# Mutating a minibinder against Sphingobacterium dihydrodipicolinate synthetase

Target sequence: MKRLDNAKKELLFAGGVFPANPLCLDEHRQLDEEGQRLLTKYYVASGADGIAIGVHSTQFEIRLPEHNLLEDVFRITSEVVDSCELDRPFIKIAGIVGSTEQAVSEARLAVEYGYDMGLLSMGGLQNLTEEQILKRTEAVSQVIPVFGFYLQPSVGGRVFSYDFWAKFVNIDNVIAIKCASFNRYQTLDVVRAIANSPRRNDIALYTGNDDNIVADLMSIYRFNVNGQERTVEFKGGLLGHWAVWTSKAVELLKLVKDFKANPTYEKWTHLQVLNNQTTDANAALFDVAHDFHGCIPGIHEVLHRQGLMKGIWCLNPDETLSEGQSEELTRIQYDYPLLNDDGFVADFLKQNN

Starting binder, 92 residues: SDDDDLLEELNELMAAINELGEELHEADDDEAEEIAEQLRELAERYAAKLKEYTKGGSVSIYFTEANAKSGGSGKTVYLLIKFRGYAIFLYF

The predicted pose of the binder on its target:
Amino acid sequence: MKRLDNAKKELLFAGGVFPANPLCLDEHRQLDEEGQRLLTKYYVASGADGIAIGVHSTQFEIRLPEHNLLEDVFRITSEVVDSCELDRPFIKIAGIVGSTEQAVSEARLAVEYGYDMGLLSMGGLQNLTEEQILKRTEAVSQVIPVFGFYLQPSVGGRVFSYDFWAKFVNIDNVIAIKCASFNRYQTLDVVRAIANSPRRNDIALYTGNDDNIVADLMSIYRFNVNGQERTVEFKGGLLGHWAVWTSKAVELLKLVKDFKANPTYEKWTHLQVLNNQTTDANAALFDVAHDFHGCIPGIHEVLHRQGLMKGIWCLNPDETLSEGQSEELTRIQYDYPLLNDDGFVADFLKQNN
Amino acid sequence: SDDDDLLEELNELMAAINELGEELHEADDDEAEEIAEQLRELAERYAAKLKEYTKGGSVSIYFTEANAKSGGSGKTVYLLIKFRGYAIFLYF
Repeated sequence: MKRLDNAKKELLFAGGVFPANPLCLDEHRQLDEEGQRLLTKYYVASGADGIAIGVHSTQFEIRLPEHNLLEDVFRITSEVVDSCELDRPFIKIAGIVGSTEQAVSEARLAVEYGYDMGLLSMGGLQNLTEEQILKRTEAVSQVIPVFGFYLQPSVGGRVFSYDFWAKFVNIDNVIAIKCASFNRYQTLDVVRAIANSPRRNDIALYTGNDDNIVADLMSIYRFNVNGQERTVEFKGGLLGHWAVWTSKAVELLKLVKDFKANPTYEKWTHLQVLNNQTTDANAALFDVAHDFHGCIPGIHEVLHRQGLMKGIWCLNPDETLSEGQSEELTRIQYDYPLLNDDGFVADFLKQNN
Repeated sequence: SDDDDLLEELNELMAAINELGEELHEADDDEAEEIAEQLRELAERYAAKLKEYTKGGSVSIYFTEANAKSGGSGKTVYLLIKFRGYAIFLYF
């Protein structure tokens, strides 16, 4: 059973930026290993606190036998992080999917390649009871520290009861939960479960709600639990949106932490503006107008424009930008200069080319 | 509502896929071949219903069979479904 190292645990609970890593391909839709290594270095240089690979942004097609890229992306990403010889903690997060047997197998592979945590998806498991999903979580937690993942029902997740979350947070090697419910009431079930748990200080709450990033990070949840005030807050994010403009995401989290430590009206006003700008940028990035068809290509387009990725190719050739999406990406780049990190990327590329 | 009914049907089909996939692990070679055929049919029904749920939106389904190295039935089934900017991945 792998445990999370104390320095990395301190980082996780201090709050971090965790980009969900995309897959770099060439024009033949083959893995661009040099590109993948460069992109990983960009996330490290941006000041991210870790990375997540083998997740949805990496494209689950990497697991199909005709591609068979999961081990390669785990290896390459881990090698790059280790080669940086960082003198700061940095958390390597592996995406983990499927039934118990598959999930345990992927967790073992992640441990083999030096991953610190597994982001444990629960999508596609509608036949399992809540108790069976808790048993699945326990089995994976015997291999690797678990980063829980609340996935919204509309994309293959399901609604879980408060009682489920109350039990989930008490699993010993569960250390964090990514809330991507896209639903405030369902988020409150997780938050309240943490607040009421004897393990409340052992579970780091993270946002996955790409449409509500700043508001989530600014949220303060308080409960009276047996006569004691208990506060729960999002520590940071594990987000597809943060695969782009990542140095600005690091800056944003610092602004939120500074505001919480030393609040002023000017800081609050600035964060309120950034909140709505970030959500509008996400609408373009994820292609909300076309039911998210261009979500992954949108991420690739930003990186391609910046010179971090050779093209916007996906393993599925039908995944392309939707009509009008490129213009929307140009619009938000022009409208919201505070969100853009082109200058940082240009300097990064000079130093690493 | 119609969307709630469609989602319930999708959940029932996914549950059936998972239950039948569990049987693959204990099946002999003849049983495994039949189960894989039934899984393909359920996956196709799921994709058709999902296309109805997304009102003709983009739905991609991948169904692939492979021979296992050793143990079990000697057959593995991979199912990947993509819709609404996300994906479901299973194998049996």

The site on dihydrodipicolinate synthetase was a mix of helices and loops. Three binder strands covered target H56, F60, E61 and L64, while the binder's first helix lay against the target loop carrying G124, Q126 and N127. All structures and binding changes were computed, and none was checked by experiment. Each variant was made from the best design so far, called the baseline.

Variant 1. A87L enlarged an alanine in the binder's third strand that rested on target F60. Set against the baseline, its binding was predicted to be worse, and A87 stayed. The leucine reached target V97 as well as F60, but the binder shifted. Despite some new contacts elsewhere, binder N18 lost its hydrogen bond to the target G124 backbone, and binder A15 and Y86 came away from target N127 and F60, respectively. The larger side chain probably could not fit without displacing the binder.

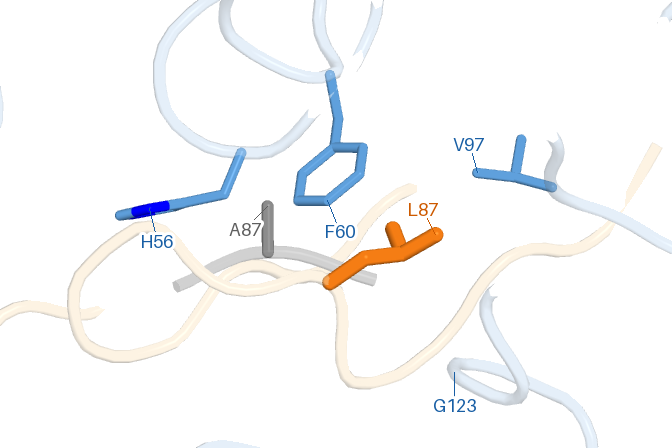
A87L beside target H56, F60, V97 and G123, with the old side chain gray, the new one orange and target residues blue. Throughout, dashed lines are the polar contacts of just the one model drawn; the discussion ignores those that don't recur across predictions.

Variant 2. S60L replaced a first-strand serine that only grazed target N316. Predicted affinity roughly matched the baseline, so S60 was kept. Leucine also just brushed N316, suggesting that it found little surface to bury. Elsewhere, binder Y86 picked up target F149.

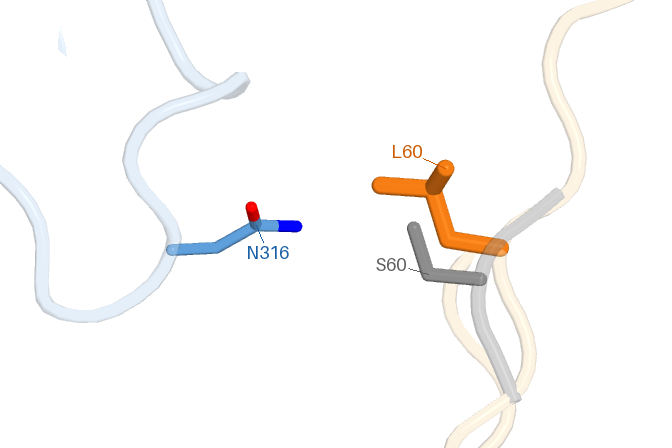
S60L with target N316.

Variant 3. Y62K changed a first-strand tyrosine that lay against target L64 and hydrogen-bonded to target N316. Modelled binding improved, and this variant became the baseline. The lysine still touched L64 and formed a salt bridge with target E66. Binder Y86 gained target F149, while binder L80 lost target L64. Pairing with the acidic loop residue probably outweighed the lost hydrogen bond.

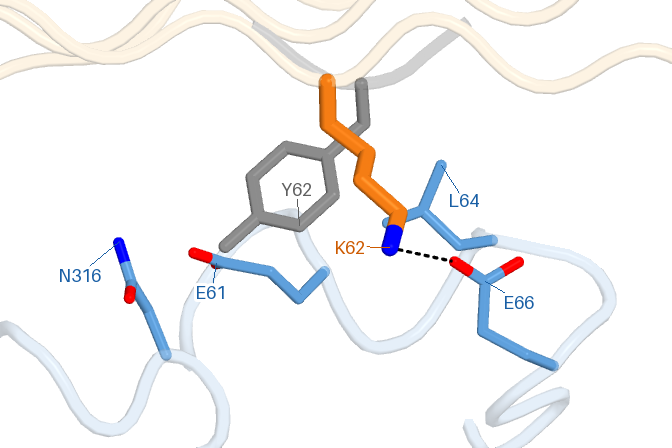
Y62K among target E61, L64, E66 and N316.

Variant 4. K82R altered a second-strand lysine that leaned on target E61 and formed salt bridges with target E61 and E319. Its computed binding was judged equivalent to the baseline, and K82 remained. Arginine held both bridges and added a hydrogen bond to target H56. Binder R84 gained packing against target D291, but binder Y86 and A87 lost target F149 and F60, respectively. Either positive side chain seemed to satisfy the acidic pair, with the other changes perhaps cancelling out.

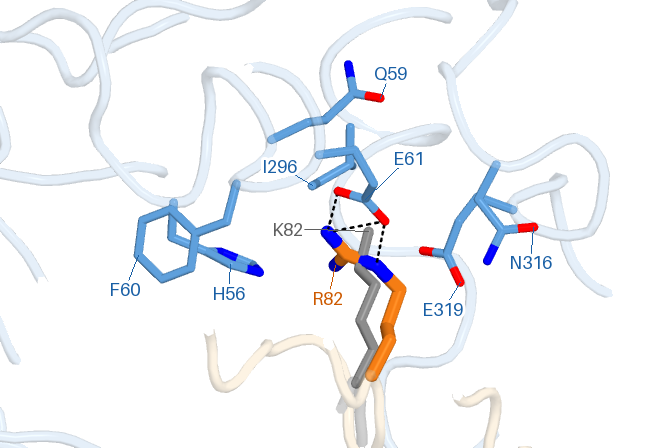
K82R with target H56, Q59, F60, E61, I296, N316 and E319.

Variant 5. F83Y added a hydroxyl to a second-strand ring that sat against target S154 and V155. Affinity was predicted to stay near the baseline, and the mutation was not adopted. Tyrosine preserved both contacts and hydrogen-bonded to the backbone of target S154 and G156. Those bonds may only have replaced ones otherwise made with water.

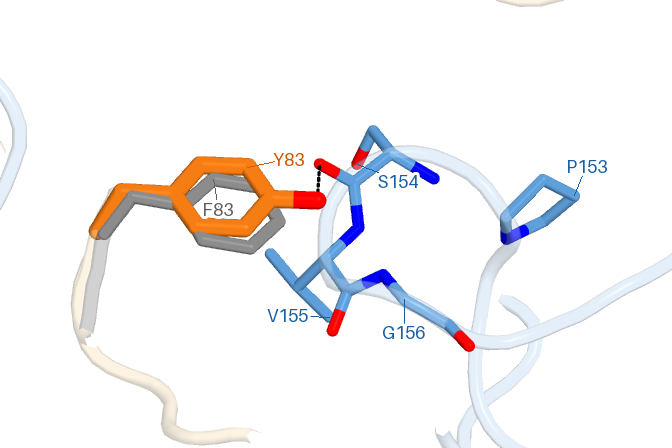
F83Y beside target P153, S154, V155 and G156.

Variant 6. E19R reversed the charge of a first-helix residue at the fringe of target N127. Modelled binding held steady, leaving the baseline unchanged. Arginine made equally marginal contact, so this position was probably too peripheral for its charge to matter.

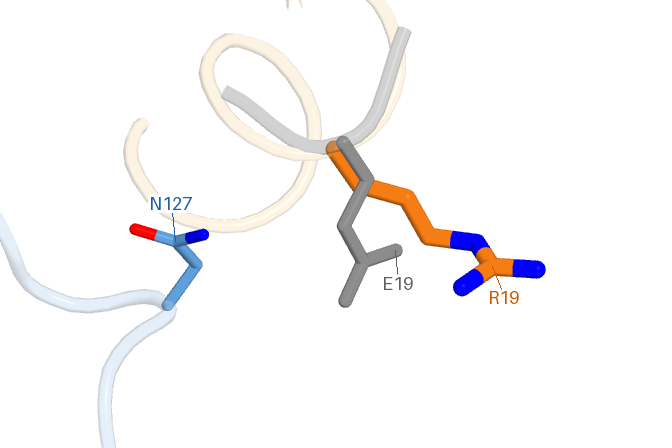
E19R with target N127.

Variant 7. Y91R replaced a third-strand tyrosine that rested against target Q102. Compared with the baseline, its binding was predicted to be better, and R91 was carried forward alongside K62. Arginine lay against the same glutamine and found no new partner, so the contacts did not explain the gain. A flexible, positive side chain may have suited this polar edge better than an aromatic ring.

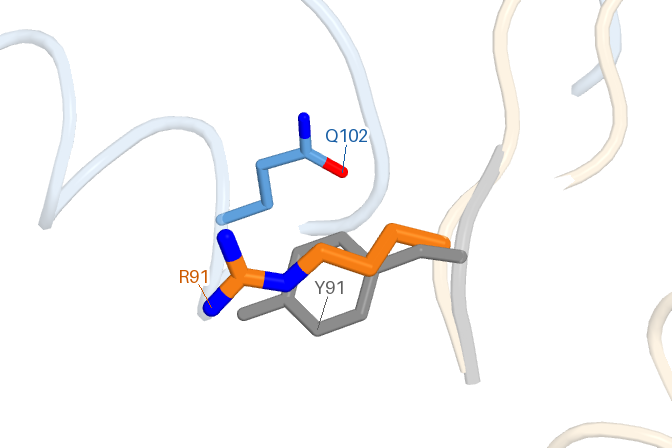
Y91R with target Q102.

Variant 8. G57L put a bulky side chain on a binder loop glycine that scarcely reached target D291. Predicted affinity decreased relative to the baseline, and G57 was retained. Leucine pressed against D291, while binder L80 lost its contact with target F60. A nonpolar group beside a carboxylate was a plausible cost, as was losing glycine's backbone freedom in the loop.

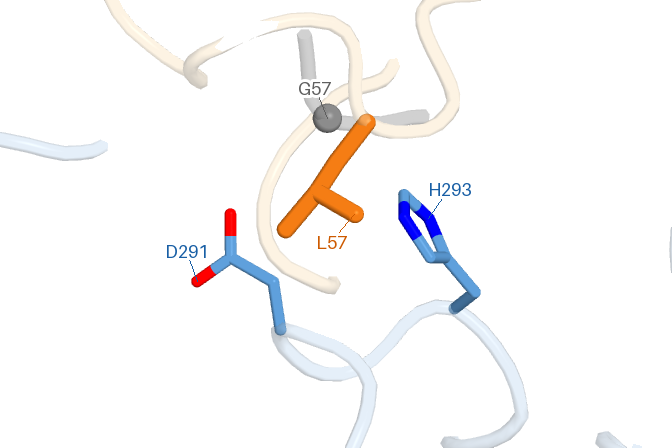
G57L near target D291 and H293.

Variant 9. E22D shortened a first-helix glutamate that lightly touched target S99. Computed binding stayed about level with the baseline, which kept E22. The aspartate grazed target N127 instead. Neither acid appeared engaged enough for its length to count.

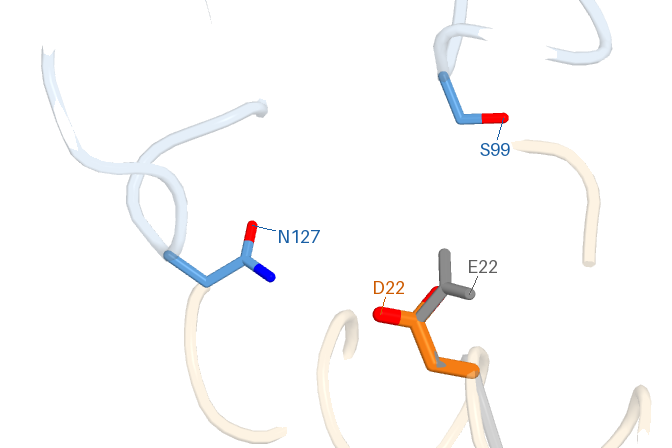
E22D with target S99 and N127.

Variant 10. Y78Q removed a second-strand ring that covered target L64 and P65. Its binding was predicted to be comparable to the baseline, and Y78 stayed. Glutamine held only P65, binder T64 lost that same proline, and binder R91 gained a hydrogen bond to the target R63 backbone. The ring seemed dispensable, although the new bond may have offset the lost packing.

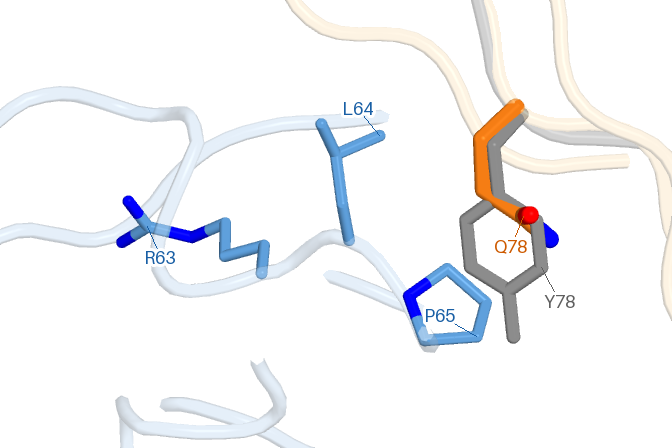
Y78Q beside target R63, L64 and P65.

Variant 11. A87S added a hydroxyl to the third-strand alanine facing target F60. Modelled affinity was much the same as the baseline, so the mutation was set aside. Serine maintained the F60 contact and hydrogen-bonded to target H56. Taken with A87L, this suggested that small size mattered more here than polarity.

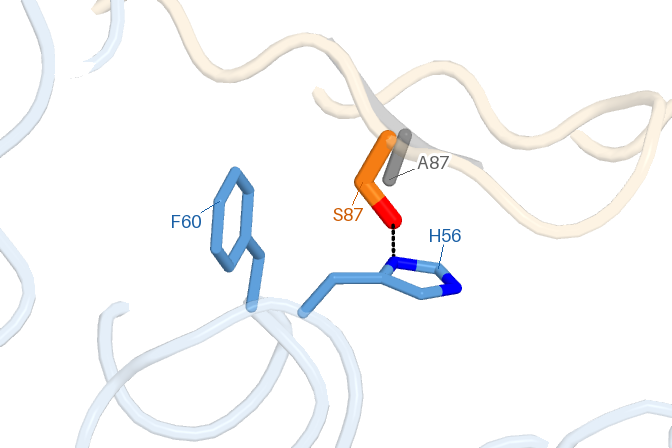
A87S with target H56 and F60.

Variant 12. R91K exchanged the third-strand arginine lying against target Q102 for another basic residue. Predicted binding showed little change from the baseline, and R91 remained. Lysine hardly reached Q102. Close contact with that residue therefore seemed unimportant, and the advantage over tyrosine more likely came from the positive charge or from removing the ring.

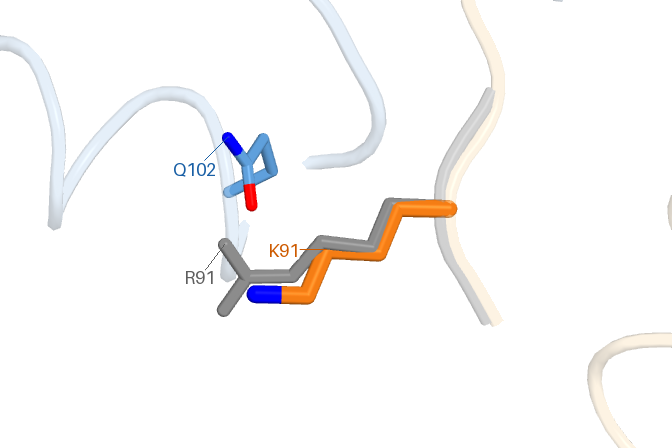
R91K with target Q102.

Variant 13. L80K placed a charge at a second-strand leucine seated against target F60 and E61. Its computed binding was judged far worse than the baseline, and L80 was kept. The new lysine formed salt bridges with target E61 and E319 but gave up F60. Binder K82 lost both its packing and its salt bridge with E61, and binder S58 came away from target H293. New packing of binder K82 on target E319 and binder L90 on target G124 did not rescue the variant. The lysine probably sacrificed a hydrophobic contact only to compete for acids that K82 already served.

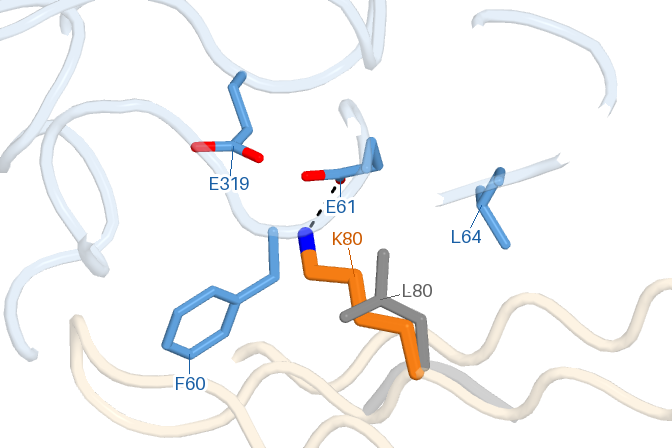
L80K among target F60, E61, L64 and E319.

The best design overall was Y62K+Y91R. It was predicted to bind far better than the starting design, and its interface was modelled with confidence.

Final sequence: SDDDDLLEELNELMAAINELGEELHEADDDEAEEIAEQLRELAERYAAKLKEYTKGGSVSIKFTEANAKSGGSGKTVYLLIKFRGYAIFLRF

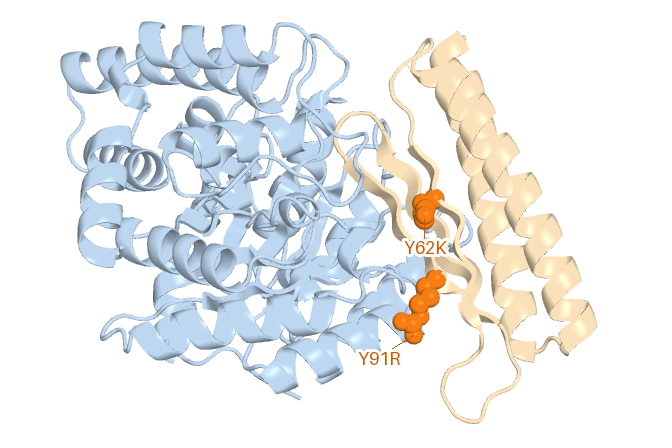
The whole final complex, with the target pale blue, the binder pale orange and the side chains of Y62K+Y91R as orange spheres.

The predictions favored a binder with a hydrophobic center over target F60 and positive side chains around it. Binder L80, Y86, A87 and F89 formed that center, with leucine strongly preferred to lysine at 80 and a small residue, alanine or serine, preferred at 87. Y86, F89 and the hydrogen bond from binder N18 to target G124 featured in both the starting and final models, but were not tested directly. Around the center, the favored binder residues were lysine at 62 for target E66, lysine or arginine at 82 for target E61 and E319, and arginine or lysine at 91. Either phenylalanine or tyrosine served at 83.

The changes to avoid, as modelled, were bulk at binder 87, leucine in place of the loop glycine at 57, and above all a competing positive charge at 80. The mutations tried at 19, 22, 60 and 78 made little predicted difference, and neither did extra hydrogen bonds from 82, 83 or 87. New contacts alone were a poor guide, and appeared to help only when the packing around target F60 and the existing charge pairs survived.